# Fitting a nanobody to a bacterial CENP-V/GFA protein

A tryptophan sits in a loop of this bacterial CENP-V/GFA domain-containing protein, next to a tyrosine and close to a glutamate. That patch and the neighbouring strands form the site for our binder, a nanobody. Every structure and outcome here comes from computational prediction, not from an experiment.

Target sequence: MSAAEDQTARRTARCSCGGLTVTARGEPVQVNACSCLACQRMVGSAFSYTAFYSNDAVAIHGDHRSWREPREGGDGRWHERSFCPVCGSTVFVRLEYWPEMTGVSVGGFGDAAFPAPMGFYWTSSRHGWLETSGVEEHQAQ

Starting nanobody: QVQLVESGGGLVQAEGSLRLSCLVSGDYSGVFELGWYRQAPGKQREFVARIFGNGIIEYADSVRGRFTISKDNSKKTLYLQMGSLQPEDTAVYYCRLVSDGDYWGQGTQVTVSS

This is the structural model for those sequences.
């Protein structure tokens, strides 16, 4: 009862229409926000907010389409975003060099109590009005 | 940028021990993973051990119980303590840092003789 019930903690992220969902169990191994221009374009907003889980902790349901773009910096490694083909919401992402992990778009959880990012990346591209109290910042190189 | 430099490799007899170090220079913040990987001649690079950003540690089954990964953030150094070494542990060992990029060291040779 006790340990098994602690392991049943879970969150479900979904696209706007609900046709694509990702259920994540337990806590993420890393939570990040990123203001690089690719992330801003991906989300259509000031920054991305992504929670990373091991693949074993993630179940993906529903149709999705995916798009791979090279990493910023031009090394040829890809990031893959996956989105609902009906409503367009990006719900999860994969990184070429971190194939054992799945990133879940935190906005898809719809949970204002979701843990804050452990780090905020590419602050050199961050909108000047955006402040990140209590979050470690990482300026792009 | 980030640069990784491994050290501590060498020749050691079977059942021996060795400690690898990896010094990180440059941006050390926002780390998703610090890890050790290895590549034996004619084989693909394989996972050995890693520490995630939240502190969780994972080991490959082949080294669990024999190797210990640790880090010292103040020195920007990742360690791999290798015990009960066997000839099949012979490989070039690489340090890896995953953050907003994927960074690898040049590797250090570990050779275990019988």
């Amino acid at each position: 009862m006790s340990a098994a019930e602690d392991q049943t903690a879970r969150r479900t992220a979904r696209c706007s229409c609900g046709g694509l969902t990702v259920t994540a169990r337990g806590e993420p191994v890393q939570v990040n926000a990123c203001s690089c221009l690719a992330c801003q374009r991906m989300v259509g907003s000031a920054f991305s907010y992504t929670a990373f889980y091991s693949n074993d902790a993630v179940a993906i349901h529903g149709d999705h389409r995916s798009w791979r773009e090279p990493r910023e910096g031009g090394d040829g490694r890809w990031h893959e975003r996956s989105f609902c083909p009906v409503c367009g919401s990006t719900v999860f992402v994969r990184l070429e060099y971190w194939p054992e992990m799945t990133g879940v778009s935190v906005g898809g959880f719809g949970d204002a109590a979701f843990p804050a990012p452990m780090g905020f990346y590419w602050t050199s591209s961050r909108h000047g009005w955006l402040e990140t109290s209590g979050v470690e910042e990482h300026q792009a190189q | 940028q980030v640069q990784l430099v491994e050290s501590g490799g060498g020749l050691v007899q079977a059942e021996g021990s060795l400690r690898l170090s990896c010094l990180v220079s440059g941006d050390y913040s926002g780390v998703f993973e610090l890890g050790w990987y290895r590549q034996a001649p004619g084989k693909q690079r394989e996972f050995v051990a890693r520490i995630f950003g939240n502190g969780i540690i994972e080991y490959a089954d082949s080294v669990r119980g024999r190797f210990t990964i640790s880090k010292d953030n103040s020195k920007k150094t990742l360690y791999l303590q290798m015990g009960s070494l066997q000839p099949e542990d012979t490989a070039v060992y690489y340090c890896r840092l995953v953050s907003d990029g994927d960074y690898w060291g040049q590797g250090t040779q570990v050779t275990v003789s019988s």

Residues are numbered sequentially along each chain, not by an antibody scheme. Each variant is compared with the baseline, the best design so far.

## 1. What happens when CDR3 trades an acid for a hydrocarbon?

D100I replaces an aspartate that rests against target Tyr121 and hydrogen-bonds to Trp122. The variant ranks higher and becomes the baseline. Isoleucine gives up that bond but packs against target Tyr121 and Gln141, while its backbone bonds to Tyr97. A nonpolar side chain probably suits this aromatic neighbourhood better than a charge.

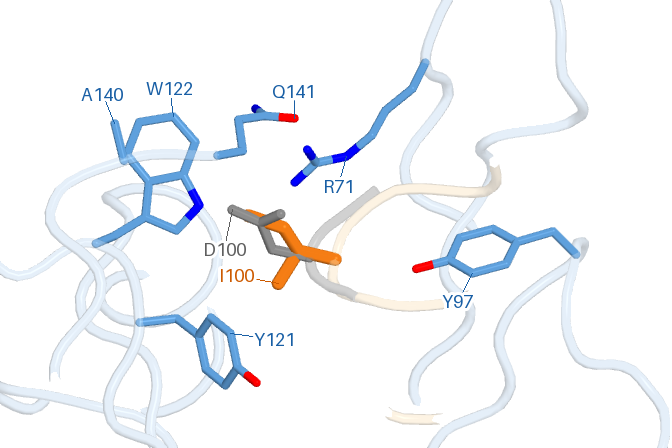
D100I near target Tyr97, Tyr121, Trp122 and Gln141, with the old side chain gray, the new one orange and target residues blue. The close-ups each come from a single predicted structure, whose polar contacts are dashed; the text counts only contacts that most of the models share.

## 2. What does a side chain do at position 30?

G30N changes a CDR1 glycine whose backbone hydrogen-bonds to target Tyr121. The result is a predicted gain, and it is kept. Asparagine bonds to target Gln30 and Tyr121, which may offset the bonds that binder Ser29 and Asn54 lose to target His138 and Val29.

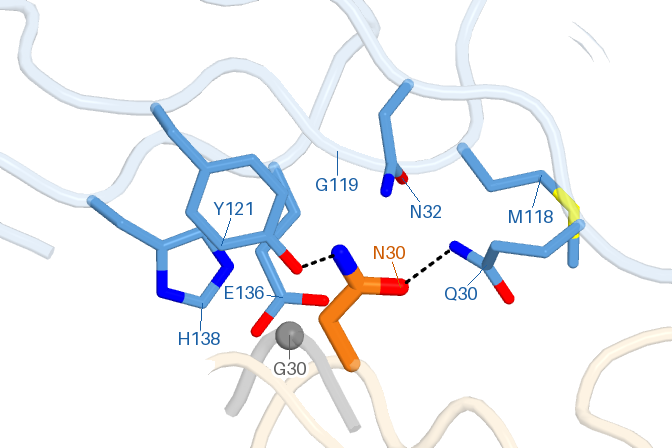
G30N among target Gln30, Tyr121 and His138.

## 3. How do polar changes in CDR1 and CDR2 fare together?

F32E replaces a ring lying against target Gln30, Asn32, Trp98 and Tyr121, while G53Q enlarges a glycine that grazes Val29, Gln30 and Met118. The pair ranks far worse, with no reliable binding arrangement to inspect. Putting a charge in that aromatic niche is a plausible cause, though the glutamine could also crowd the interface.

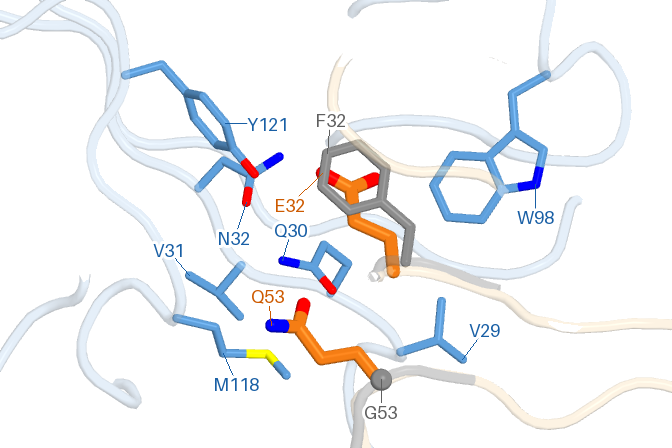
F32E and G53Q laid onto the earlier design's pose, near target Val29, Gln30, Trp98 and Tyr121.

## 4. What about a larger ring at position 32?

F32W changes the same phenylalanine, and G101N replaces a CDR3 glycine that brushes target Tyr97. Predicted affinity increases, so both carry forward. Tryptophan keeps the old packing and adds a hydrogen bond to target Tyr121, while the asparagine only skims Arg71 and Tyr97. The contacts point toward the tryptophan, but neither change is tested alone.

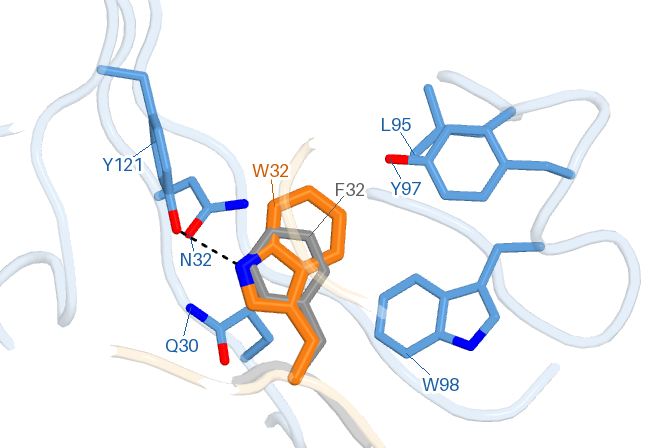
F32W beside target Gln30, Asn32, Trp98 and Tyr121.

## 5. Can an acid move from CDR1 to CDR3?

E33I removes a glutamate that hydrogen-bonds to target Trp98, and N101D puts a charge on the asparagine near target Arg71 and Tyr97. Together they are predicted to be very harmful, and the complex cannot be modelled with confidence. Losing the bond to Trp98 may matter, but the two effects cannot be separated.

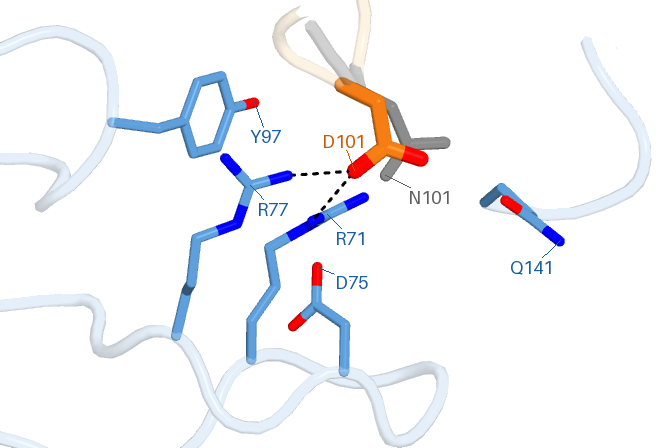
N101D near target Arg71, Asp75, Arg77 and Tyr97.

## 6. Does an extra carbon matter at position 31?

V31I lengthens a CDR1 valine that only just reaches target Gln30. The change is predicted to be harmless, with no gain, so the baseline stands. Isoleucine makes the same faint contact, suggesting that this side chain contributes little.

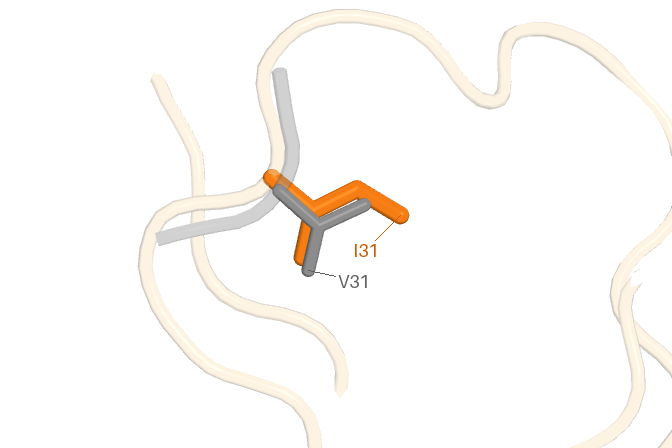
V31I, with no target residue close enough to be drawn.

## 7. Can packing stand in for a salt bridge?

R50W replaces the CDR2 arginine paired with target Glu100, and V98M changes a CDR3 valine nestled against target Tyr97 and Trp98. This is a large predicted loss. The tryptophan lies against target Glu100 and Met101, and the methionine keeps valine's partners. However, the salt bridge disappears, binder Glu33 sits near the like-charged Glu100, and binder Ser99 loses its backbone bond to target Tyr97. Either change could be responsible.

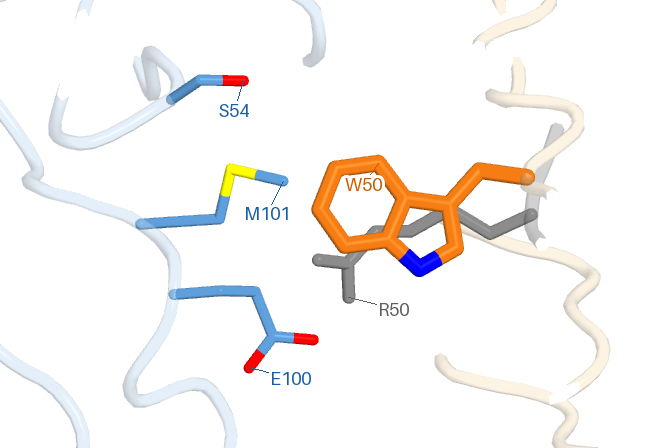
R50W beside target Ser54, Glu100 and Met101.

## 8. Does position 52 need its ring?

F52I replaces a CDR2 phenylalanine that contacts target Val29, Trp98 and Met101. The variant ranks lower. Isoleucine still meets Val29 and Met101 but misses Trp98, and binder Asn54 and Glu58 lose hydrogen bonds. Hydrophobicity alone seems insufficient without the ring's reach.

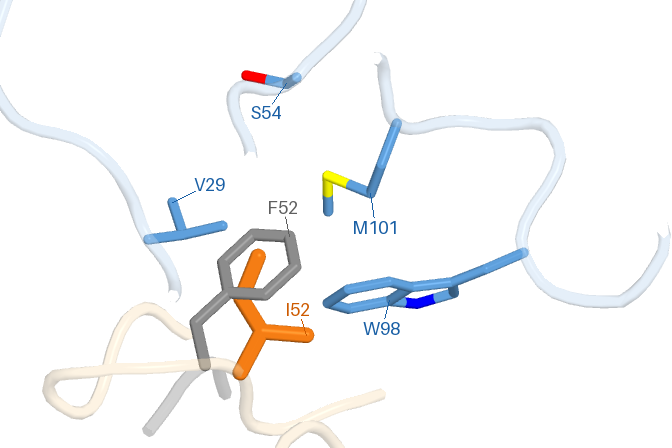
F52I among target Val29, Trp98 and Met101.

## 9. Does branching matter at position 100?

I100L alters the isoleucine that packs against target Tyr121 and Gln141 and bonds through its backbone to Arg71 and Tyr97. The ranking hardly moves, and isoleucine stays. Leucine preserves those contacts and adds packing with Arg71, so the site appears to accept either shape.

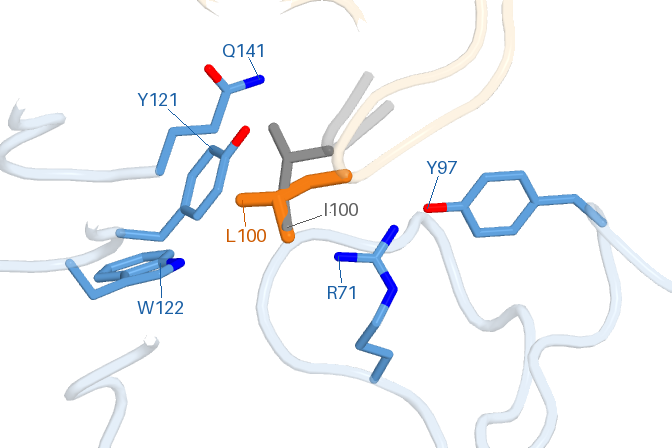
I100L near target Arg71, Tyr97, Tyr121 and Gln141.

## 10. How does histidine compare at position 32?

W32H shrinks the ring that touches target Gln30, Asn32 and Trp98 and both packs on and bonds to Tyr121. Predicted affinity decreases. Histidine hydrogen-bonds to Asn32 and Tyr121 but no longer packs against either. Broad surface contact probably counts for more here than another polar bond.

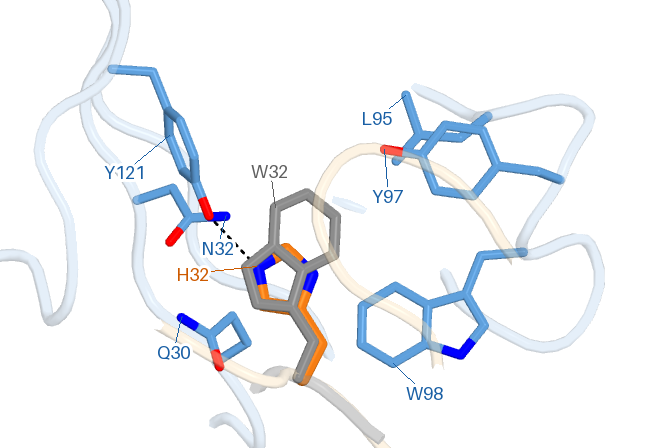
W32H among target Gln30, Asn32, Trp98 and Tyr121.

## 11. What does leucine do at position 98?

V98L extends the valine beside target Tyr97 and Trp98. The design ranks worse. Leucine touches both rings, yet binder Ser99 and Ile100 lose their backbone bonds to Tyr97, and binder Asp102 loses its packing there. As may also happen with methionine, a longer side chain seems to displace CDR3.

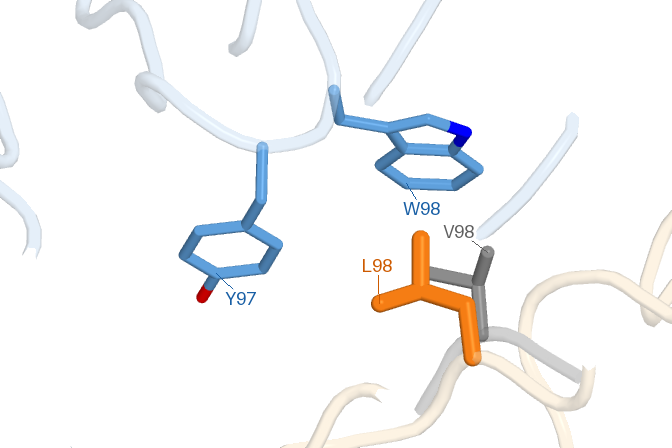
V98L against target Tyr97 and Trp98.

## 12. What do two threonines do in CDR3?

R96T removes an arginine that bonds to the backbone of target Tyr97, and I100T replaces the isoleucine against target Tyr121 and Gln141. The variant ranks much lower and yields no trustworthy pose. Threonine is probably too short to replace the arginine and offers less nonpolar surface than isoleucine, but the blame cannot be divided.

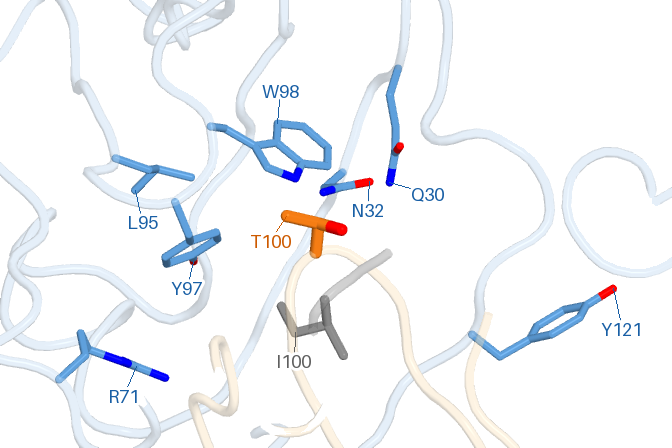
I100T near target Arg71, Tyr97 and Tyr121.

## 13. What if CDR1 and CDR2 exchange polarity?

N30I replaces the asparagine bonded to target Gln30 and Tyr121, while I56Q changes an isoleucine in slight contact with target Val29. The ranking is about level, and neither is adopted. Binder Ile30 now packs on target Glu136, and binder Gln56 grazes Glu27 and Val29. New packing may compensate for the lost bonds, so asparagine does not look essential.

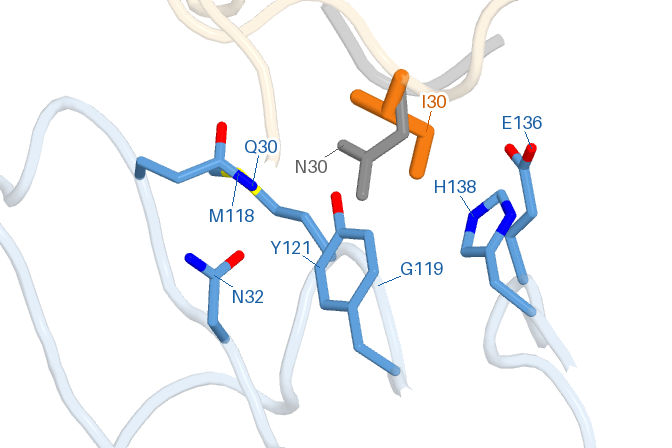
N30I near target Gln30, Tyr121, Glu136 and His138.

## 14. How does an aromatic residue fit at position 100?

I100Y replaces the isoleucine against target Tyr121 and Gln141, and V31I again changes the valine near target Gln30. The pair is predicted to be helpful and becomes the baseline. Tyrosine keeps the backbone bonds, packs against target Arg71, Tyr121, Trp122 and Gln141, and hydrogen-bonds to Trp122 and the Glu72 backbone. Since V31I alone makes no difference, tyrosine's mix of ring and hydroxyl likely explains the gain.

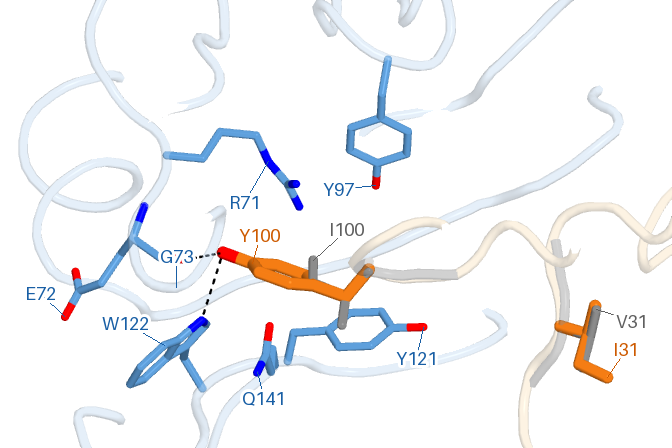
I100Y and V31I, with target Arg71, Glu72, Tyr121, Trp122 and Gln141.

## 15. Can position 52 take a positive charge?

F52R puts arginine in place of the ring touching target Val29, Trp98 and Met101. The change is predicted to be harmful. Arginine packs only on Val29 and forms no salt bridge with nearby target Glu100. As with isoleucine, lost contact with Trp98 is a likely reason.

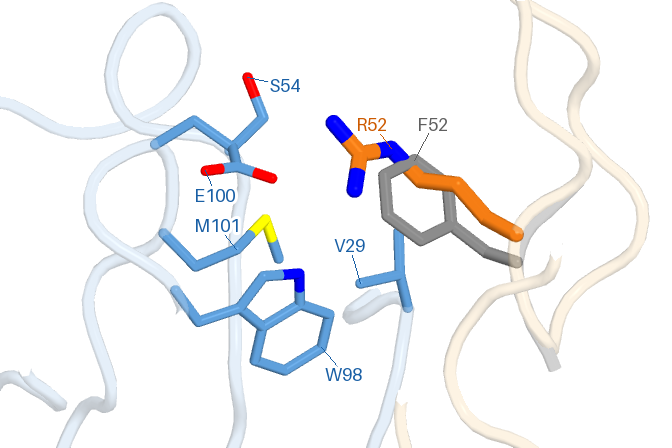
F52R near target Val29, Trp98, Glu100 and Met101.

## What does this target want?

The best design is variant 14, which carries G30N, V31I, F32W, D100Y and G101N. It ranks far better than the start, and its interface is predicted with confidence.

Final nanobody: QVQLVESGGGLVQAEGSLRLSCLVSGDYSNIWELGWYRQAPGKQREFVARIFGNGIIEYADSVRGRFTISKDNSKKTLYLQMGSLQPEDTAVYYCRLVSYNDYWGQGTQVTVSS

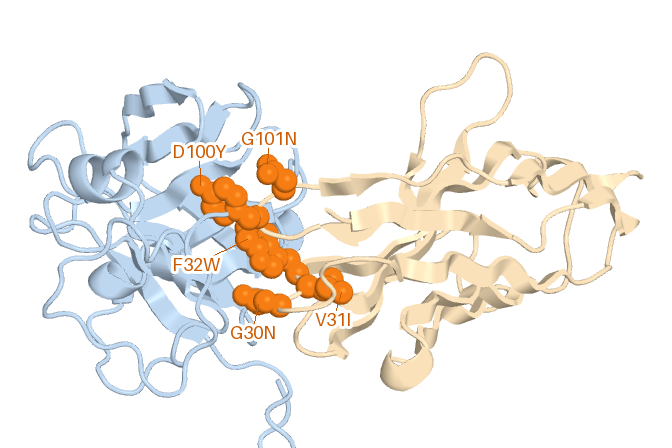
The whole final complex, with the target pale blue, the binder pale orange and side chains that differ from the start as orange spheres.

The predictions favor large rings at three binder positions: Trp32 against target Trp98 and Tyr121, Phe52 across target Val29, Trp98 and Met101, and Tyr100 against target Tyr121 and Trp122. They also favor a compact valine at binder position 98, which lets the CDR3 backbone bond to target Tyr97.

Around this core, binder Arg50 pairs with target Glu100, binder Glu33 bonds to target Trp98, and binder Arg96 bonds to the backbone of target Tyr97. These look worth keeping, although each is replaced only alongside another change. Binder positions 30 and 31 appear more forgiving.

The predictions argue against a smaller ring at binder position 32, isoleucine or arginine at 52, longer side chains at 98, and probably an acid at 32 or 100.